# A helical minibinder on the strands of a cytoplasmic protein

The surface that the binder covered was made mostly of the target's strands. Across it ran a hydrophobic patch of isoleucine, methionine, valine, proline and phenylalanine, bordered by small polar side chains and acidic groups. The target was a cytoplasmic protein, or possibly one domain of it, and the binder was a 93-residue helical miniprotein.

Target: MTTPTVTSGITASELYKLVSQPASASSENTPVEWPEATIRLDEANQTLIWELNDYGNLPITLSRSENEWIAMAPIVSVDSVKNSAELNEVLLRQGISLPLASVGIVEIDGHDFYVAYGQLFGDSKLESICAELHATASAAMDVAELIQTHFA

Starting binder: SRRALIGRTNFFAMAVAQEKLNEIIRNADEGFQLDRPTEERVFQEVYAVVEKEVREKYGGFFTGEELEELLQVIREAVRRYVLIVFILMRQLQ

Predicted complex (target, then binder):
């Protein structure tokens, strides 16, 4: 009941085991270049939490639902951004140039947050999941830098 | 056109979903959990309102079969929306 049933592909628990043993598990099949991170498993929510070493320990969640993987990195509250309407237009215009990642706004109880995110089928290859993590991280950092430089 | 009507119906449905989800979160007490069973209960509550509102406002513009097909697409969109919000809430804790 507490752990979602997956229809195809591996679970977050199974992925956690694979990435926690990269030397023995990845050398024989496919060399997947996972980002350097401290990784935790929230098994009940089938979520890996990746704190990326090269990005000041940027936290990205990778969640497994029944049919999908969802990567998500919160960026910043919309309230902390000067001229957010102008930023939103920039993000819409430039969003098509972000490979494998999107930027959106998620509202929680009247509070808006910029997030970088990506979605994959649950049975995606490990290489695709890894690319999505890299793409989501890159998108979050690019937008954070844009905000710091031009909208803070 | 038929495509534009479907689009307006989808847009309306998601606006209703957003309003209801924010109401549930705003009124949550200390017993409210961010776990998957709670996420499922919240989804069911949000979708029940969305379905009712869509049938009331747009049901007359579709055949019964068309409406049920559209409501199934809407149901999947609402489920994904609730899932995304719960993922973010867990991250911000």
């Amino acid at each position: 009941m507490t752990t979602p049933t997956v229809t195809s592909g591996i679970t977050a628990s199974e992925l956690y085991k694979l990435v926690s043993q990269p030397a023995s598990a990845s050398s024989e099949n496919t060399p997947v270049e996972w980002p350097e991170a401290t990784i935790r498993l929230d098994e009940a929510n089938q979520t890996l939490i990746w704190e990326l070493n090269d990005y000041g320990n940027l936290p990205i969640t990778l969640s497994r639902s029944e049919n999908e993987w969802i990567a998500m990195a919160p960026i910043v509250s919309v309230d902390s951004v000067k001229n957010s309407a102008e930023l939103n237009e920039v993000l819409l215009r430039q969003g098509i140039s972000l490979p494998l990642a999107s930027v959106g706004i998620v509202e929680i109880d009247g509070h808006d947050f910029y997030v970088a995110y990506g979605q994959l089928f649950g049975d995606s290859k490990l290489e695709s999941i890894c690319a999505e993590l890299h793409a989501t991280a890159s998108a979050a950092m690019d937008v954070a830098e844009l905000i710091q430089t031009h909208f803070a | 056109s038929r495509r534009a009507l479907i689009g307006r119906t989808n847009f309306f449905a998601m606006a209703v979903a957003q309003e209801k989800l924010n109401e549930i979160i705003r009124n949550a007490d200390e017993g409210f959990q961010l776990d998957r069973p709670t996420e499922e209960r919240v989804f069911q509550e949000v979708y029940a309102v969305v379905e009712k509102e869509v049938r009331e406002k747009y049901g007359g513009f579709f055949t019964g079969e068309e409406l049920e097909e559209l409501l199934q697409v809407i149901r999947e969109a609402v489920r994904r929306y609730v899932l995304i919000v719960f993922i973010l809430m867990r991250q911000l804790q």

Every structure and every effect on binding here was computed, not measured, and reflects how a structure prediction model judged the interface. Replacements came in pairs, always in the binder, and each design was built on the running best and compared with it.

## The target's N-terminus and central strands

The first design put glutamate in place of Pro37, which rested on the target's Met1, and valine in place of Met89, which lay against the target's Ile108. By the model, it was far less likely to bind than the start. It could not be placed with confidence, so the cause stayed uncertain, though either replacement may have cost a nonpolar contact.

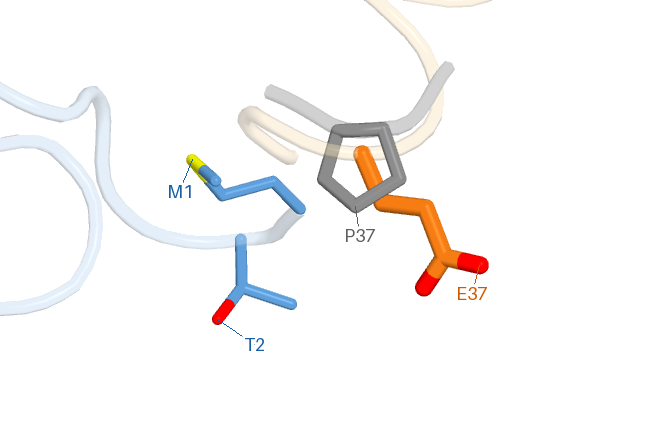
Glutamate in place of Pro37 near target Met1 and Thr2, with the old side chain gray, the new one orange and target residues blue. Here and below, any dashes link polar atoms that lie close in one sampled model; some don't hold up in repeat predictions, and the text doesn't count them.

Next came phenylalanine in place of Leu83 and glutamine in place of Ile87, both on helix 3. Both old side chains touched the target's Ile70, and Ile87 also met Ser63 and Met72. The model judged this design more likely to bind, and it became the running best. Phe83 reached beyond Ile70 to the target's Ser63, Arg64 and Ser65. Gln87 kept the old packing and added hydrogen bonds to Thr61, Ser63 and the Ile70 backbone. A broader ring and an amide facing hydroxyl groups plausibly suited this partly polar stretch, though their shares could not be separated.

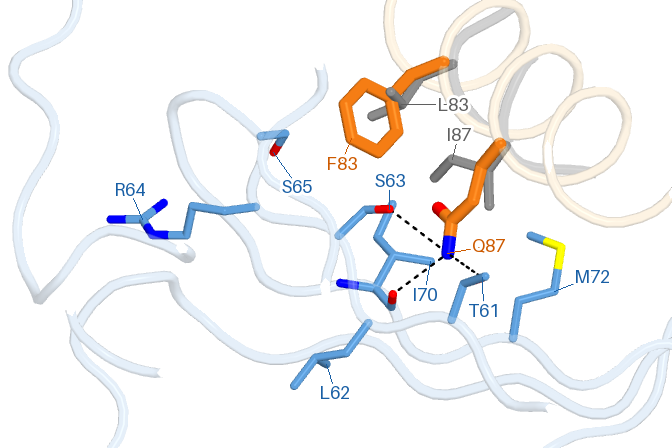
Phenylalanine in place of Leu83 and glutamine in place of Ile87, by target Thr61, Ser63, Arg64, Ser65 and Ile70.

Leucine then went in place of both Arg80, which formed a salt bridge with the target's Glu68, and Phe83, which spanned Ser63 to Ser65 and Ile70. Binding became less likely in the prediction. Leu80 found the target's Ile70, Tyr117 and Gln119, but Leu83 touched only Ile70, and the binder's Gln87 lost its hold on Ser63 and Ile70. The new packing apparently did not repay the lost charge pair and ring.

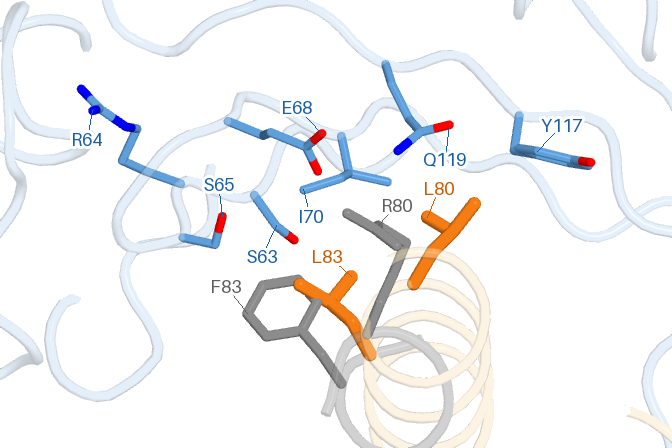
Leucine in place of Arg80 and Phe83, near target Ser63, Glu68, Ile70, Tyr117 and Gln119.

Another design had leucine in place of the hydrogen-bonding Gln87 and isoleucine in place of Leu88, which nestled among the target's Met72, Pro74, Val106, Ile108, Phe113 and Val115. Its modelled chance of binding fell sharply, and no reliable arrangement emerged. Leucine cannot make the amide's hydrogen bonds, and isoleucine, branching closer to the backbone, may have fitted the hydrophobic patch poorly.

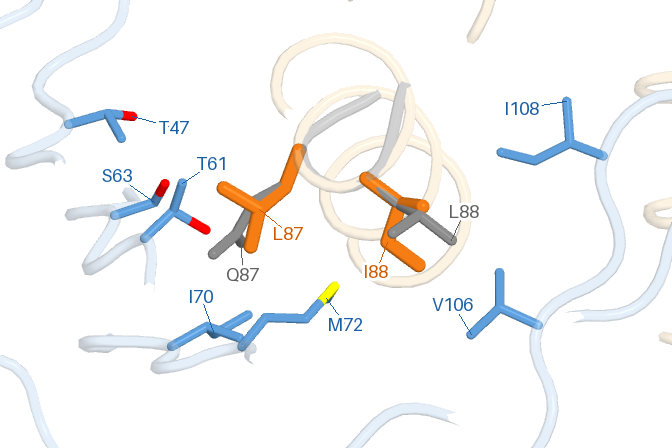
Leucine in place of Gln87 and isoleucine in place of Leu88, overlaid on the earlier pose by target Thr61, Ser63, Met72 and Val106.

## The flanking loops and the end of helix 3

Threonine in place of Arg26 came with tyrosine in place of Arg36. The former arginine lay against the target's Asp109, while the latter packed against Asn45 and bonded to it through the backbone. The model rated the pair far less likely to bind and settled on no dependable pose. Losing long, positive side chains beside a largely acidic target may have been the cost.

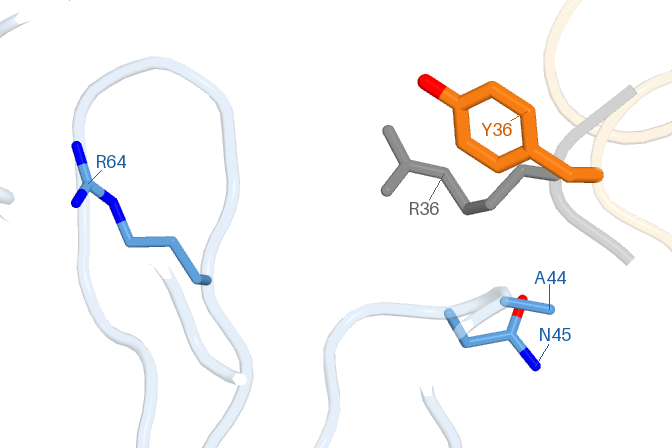
Tyrosine in place of Arg36, near target Ala44, Asn45 and Arg64.

The following design placed leucine in place of Tyr81, which only grazed the target's Glu107, and arginine in place of Gln93, which had no lasting partner. It was more likely to bind, by the model, and took over as the running best. Leu81 made no consistent contact, and Arg93 just brushed the target's Asp42. On helix 1, however, the binder's Gln18 gained packing and a backbone hydrogen bond at Glu107, and Ile25 met Ile108, although Asn22 stopped packing on Glu107. Removing the bulky ring may have let that helix settle, and the new positive charge may have helped.

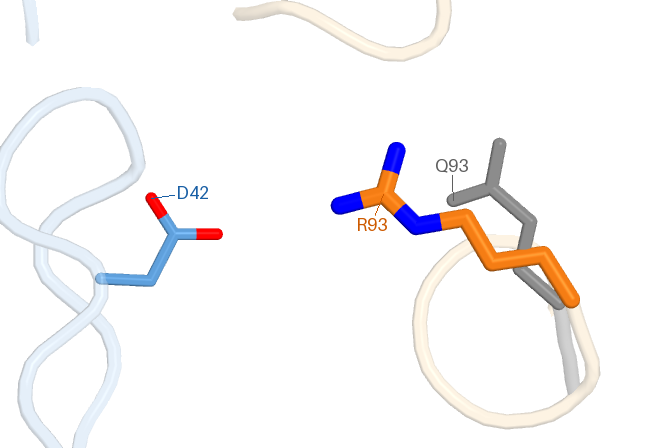
Arginine in place of Gln93, near target Asp42.

Glutamine in place of Ile84 was paired with phenylalanine in place of Met89. The isoleucine had covered the target's Ile70, Met72 and Val106, and the methionine Ile108. Predicted binding became much less likely, with the binder's position left uncertain. An amide on that oily surface would probably lack hydrogen-bond partners, and a rigid ring may not have fitted where methionine could flex.

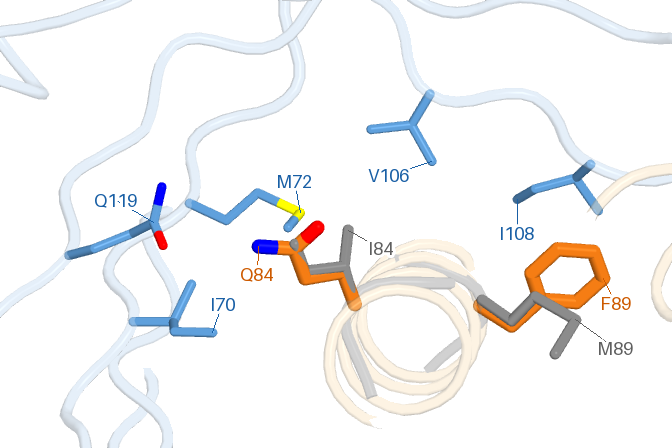
Glutamine in place of Ile84 and phenylalanine in place of Met89, overlaid on the earlier pose by target Ile70, Met72, Val106 and Ile108.

Then came isoleucine in place of Arg36, by now hydrogen-bonded to the backbone of the target's Asn45 and Arg64, and lysine in place of Met89, the neighbor of Ile108. This design was far less likely to bind in the model's view. Ile36 touched the target's Pro4 and Asn45 but made none of the hydrogen bonds. Lys89 still reached Ile108, while the binder's Ile25 lost it. Missing bonds and a charge beside a hydrophobic residue could both have contributed.

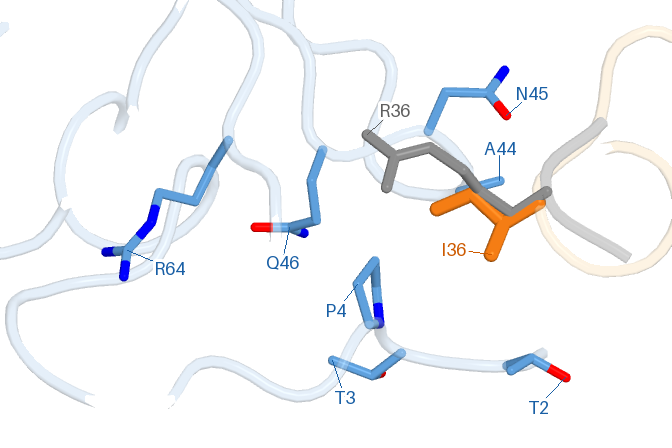
Isoleucine in place of Arg36, near target Pro4, Asn45 and Arg64.

Lysine in place of the same Arg36 was combined with phenylalanine in place of Leu88, at the center of the hydrophobic patch. The model found binding less likely. Lys36 kept the charge and packed against the target's Asn45, yet lacked the hydrogen bonds, suggesting that arginine's branched tip mattered. Phe88 touched the same residues as leucine, but the binder's Ile84 lost Val106 and its Leu92 lost Phe113, as if the ring propped its neighbors away.

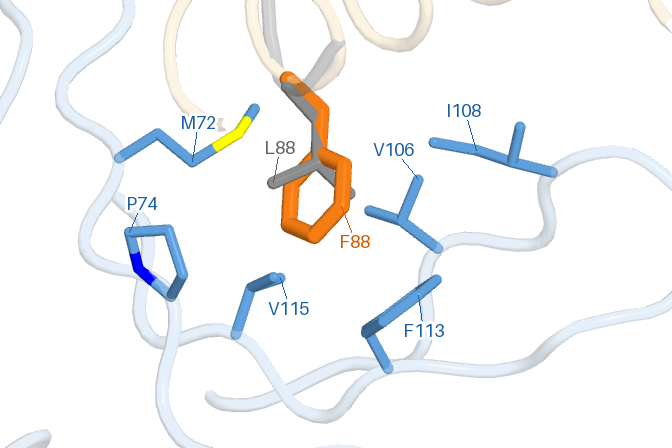
Phenylalanine in place of Leu88, among target Met72, Pro74, Val106, Ile108, Phe113 and Val115.

## The polar rim

One design carried lysine in place of Asn22, which hydrogen-bonded to the target's Glu107 and Asp109 backbone, and histidine in place of Arg90, which bonded to Asn45. Its computed likelihood of binding dropped steeply, and the model could not position it reliably. Lysine might seem suited to an acidic edge, but the short amide's geometry may have mattered more, or histidine may have fallen short of Asn45.

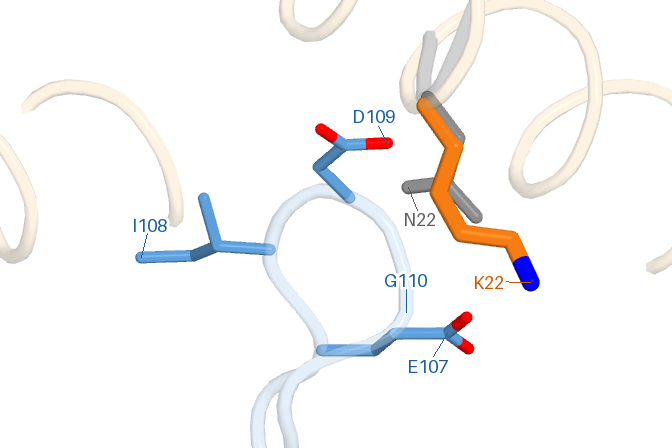
Lysine in place of Asn22, overlaid on the earlier pose by target Glu107, Ile108, Asp109 and Gly110.

Valine went in place of Arg26, now in a salt bridge with the target's Asp109, and tyrosine in place of Arg80, which paired with Glu68 and bonded to Gln119. The result was far less likely to bind, according to the model. No trustworthy complex formed, perhaps because neither new side chain could complement an acidic partner.

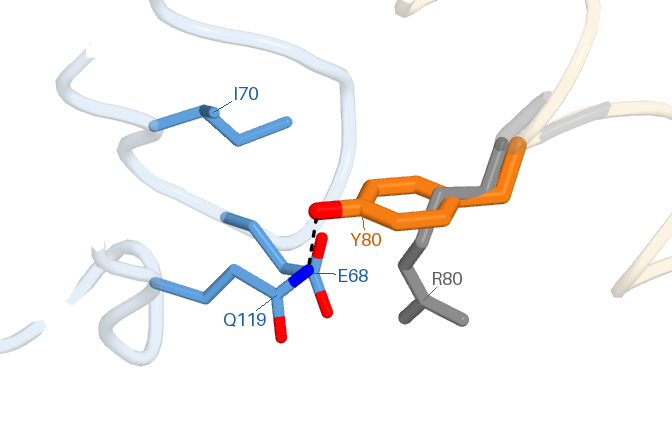
Tyrosine in place of Arg80, near target Glu68, Ile70 and Gln119.

Tyrosine in place of Arg36, the partner of the target's Asn45 and Arg64, returned with alanine in place of Val85, which lightly touched Val106, Glu107 and Ile108. The model considered binding much less likely and gave no firm pose. With Val85 so marginal, suspicion fell on the lost arginine, although a smaller residue at 85 could also have loosened the binder's fold.

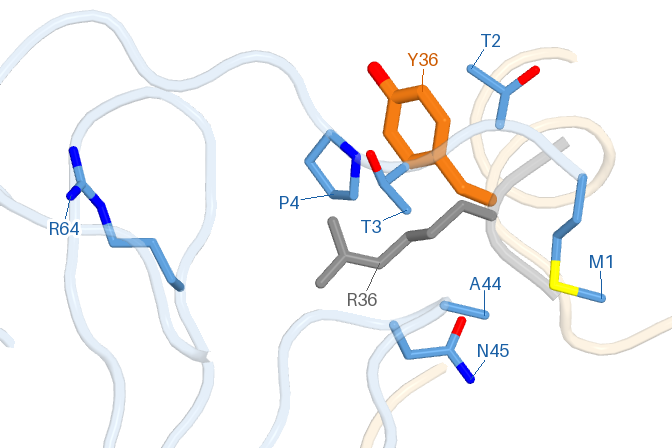
Tyrosine in place of Arg36, near target Pro4, Asn45 and Arg64.

## Helix 1 and the target's Glu107 to Gly110 turn

Phenylalanine went in place of both Ile25, which leaned on the target's Ile108, and Leu88, in the hydrophobic patch. By the model, the design was far less likely to bind. Phe25 held no regular contact, and with Phe88 the binder's Ile84 and Leu92 again lost Val106 and Phe113. That repetition suggested the ring was too bulky at 88.

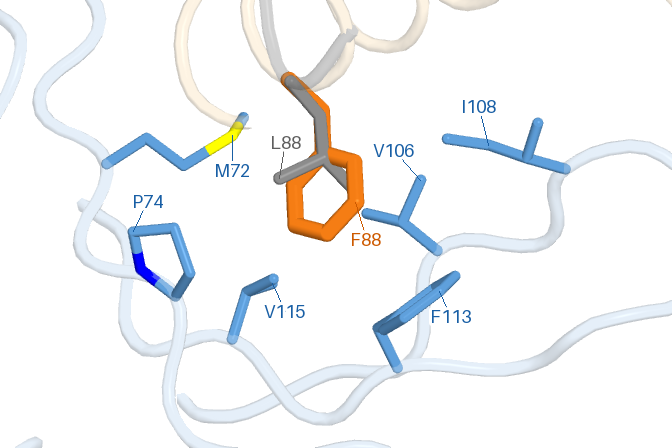
Phenylalanine in place of Leu88, among target Met72, Val106, Ile108 and Phe113.

Glutamine in place of both Ile25 and Arg26 altered the partners of the target's Ile108 and Asp109, respectively. The prediction shifted toward less likely binding. Gln25 left Ile108 to pack against Asp109 and bond to its backbone, a bond that the binder's Asn22 lost. Gln26 only skimmed Asp109. In effect, a hydrophobic contact and a salt bridge seem to have been given up for little.

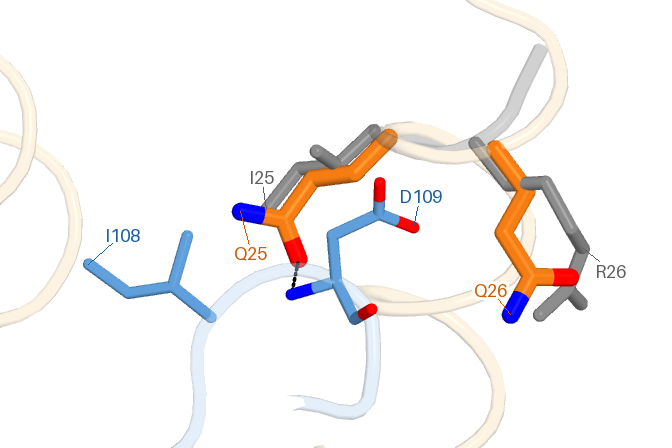
Glutamine in place of Ile25 and Arg26, beside target Ile108 and Asp109.

Proline in place of Gln18, which held the target's Glu107 backbone, accompanied glutamate in place of Asn22, the partner of Glu107 and Asp109. Binding was far less likely in the model. Pro18 lost contact and may have distorted the helix. Glu22 bonded to the backbone of the target's Asp109 and Gly110 but sat near Glu107, where like charges probably repelled. The binder's Ile25 and Arg26 also lost their partners.

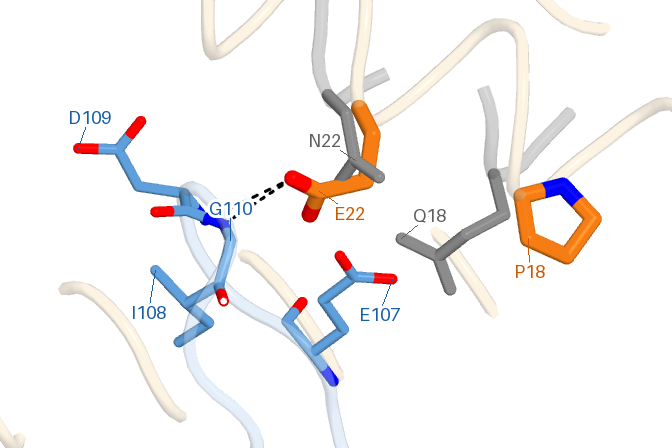
Proline in place of Gln18 and glutamate in place of Asn22, by target Glu107, Asp109 and Gly110.

Alanine in place of Arg3 and aspartate in place of Ala15 changed helix 1 residues that had no stable contact with the target. The model called this design more likely to bind, making it the running best. Neither new residue engaged the target, and the binder's Ile84 lost Ile70, so the contacts did not explain the gain.

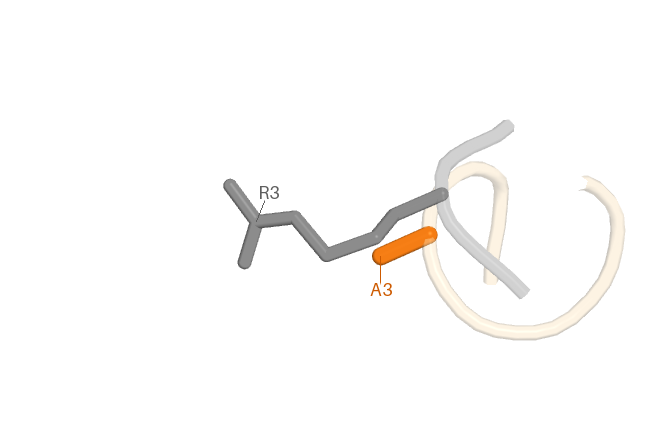
Alanine in place of Arg3, with no target residue close enough to draw.

## The whole interface

That last design was the best overall. It carried Ala3, Asp15, Leu81, Phe83, Gln87 and Arg93, and the model judged it far more likely to bind than the start. In its confidently predicted interface, Arg93 formed a salt bridge with the target's Asp42.

Final binder: SRAALIGRTNFFAMDVAQEKLNEIIRNADEGFQLDRPTEERVFQEVYAVVEKEVREKYGGFFTGEELEELLQVIREAVRRLVFIVFQLMRQLR

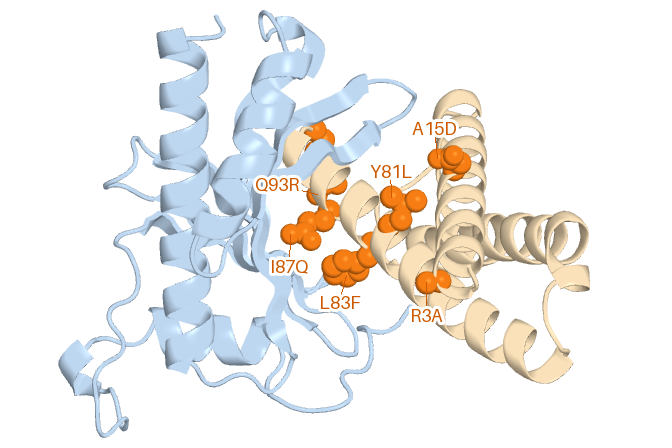
The final complex, with the target pale blue, the binder pale orange and side chains that differ from the start as orange spheres.

Because replacements came in pairs, lessons about single positions remained inferences. The predictions favored a hydrophobic center on helix 3: binder Leu88 in the target's patch around Met72, Val106 and Phe113, supported by Ile84, Met89 and Leu92, with Ile25 from helix 1 on Ile108. Beside it, they favored an aromatic ring at binder position 83 and amides at 87 and 91, near the target's Thr61 and Ser63.

Around the rim, they favored the binder's Gln18 and Asn22 against the target's Glu107, and arginines at 26, 80 and 93 facing Asp109, Glu68 and Asp42, with arginines 36 and 90 by Asn45. They weighed against reshaping Leu88, putting polar groups on the hydrophobic patch, trading away the arginines at 26, 36 or 80, and introducing proline into helix 1 or an acid next to the target's Glu107.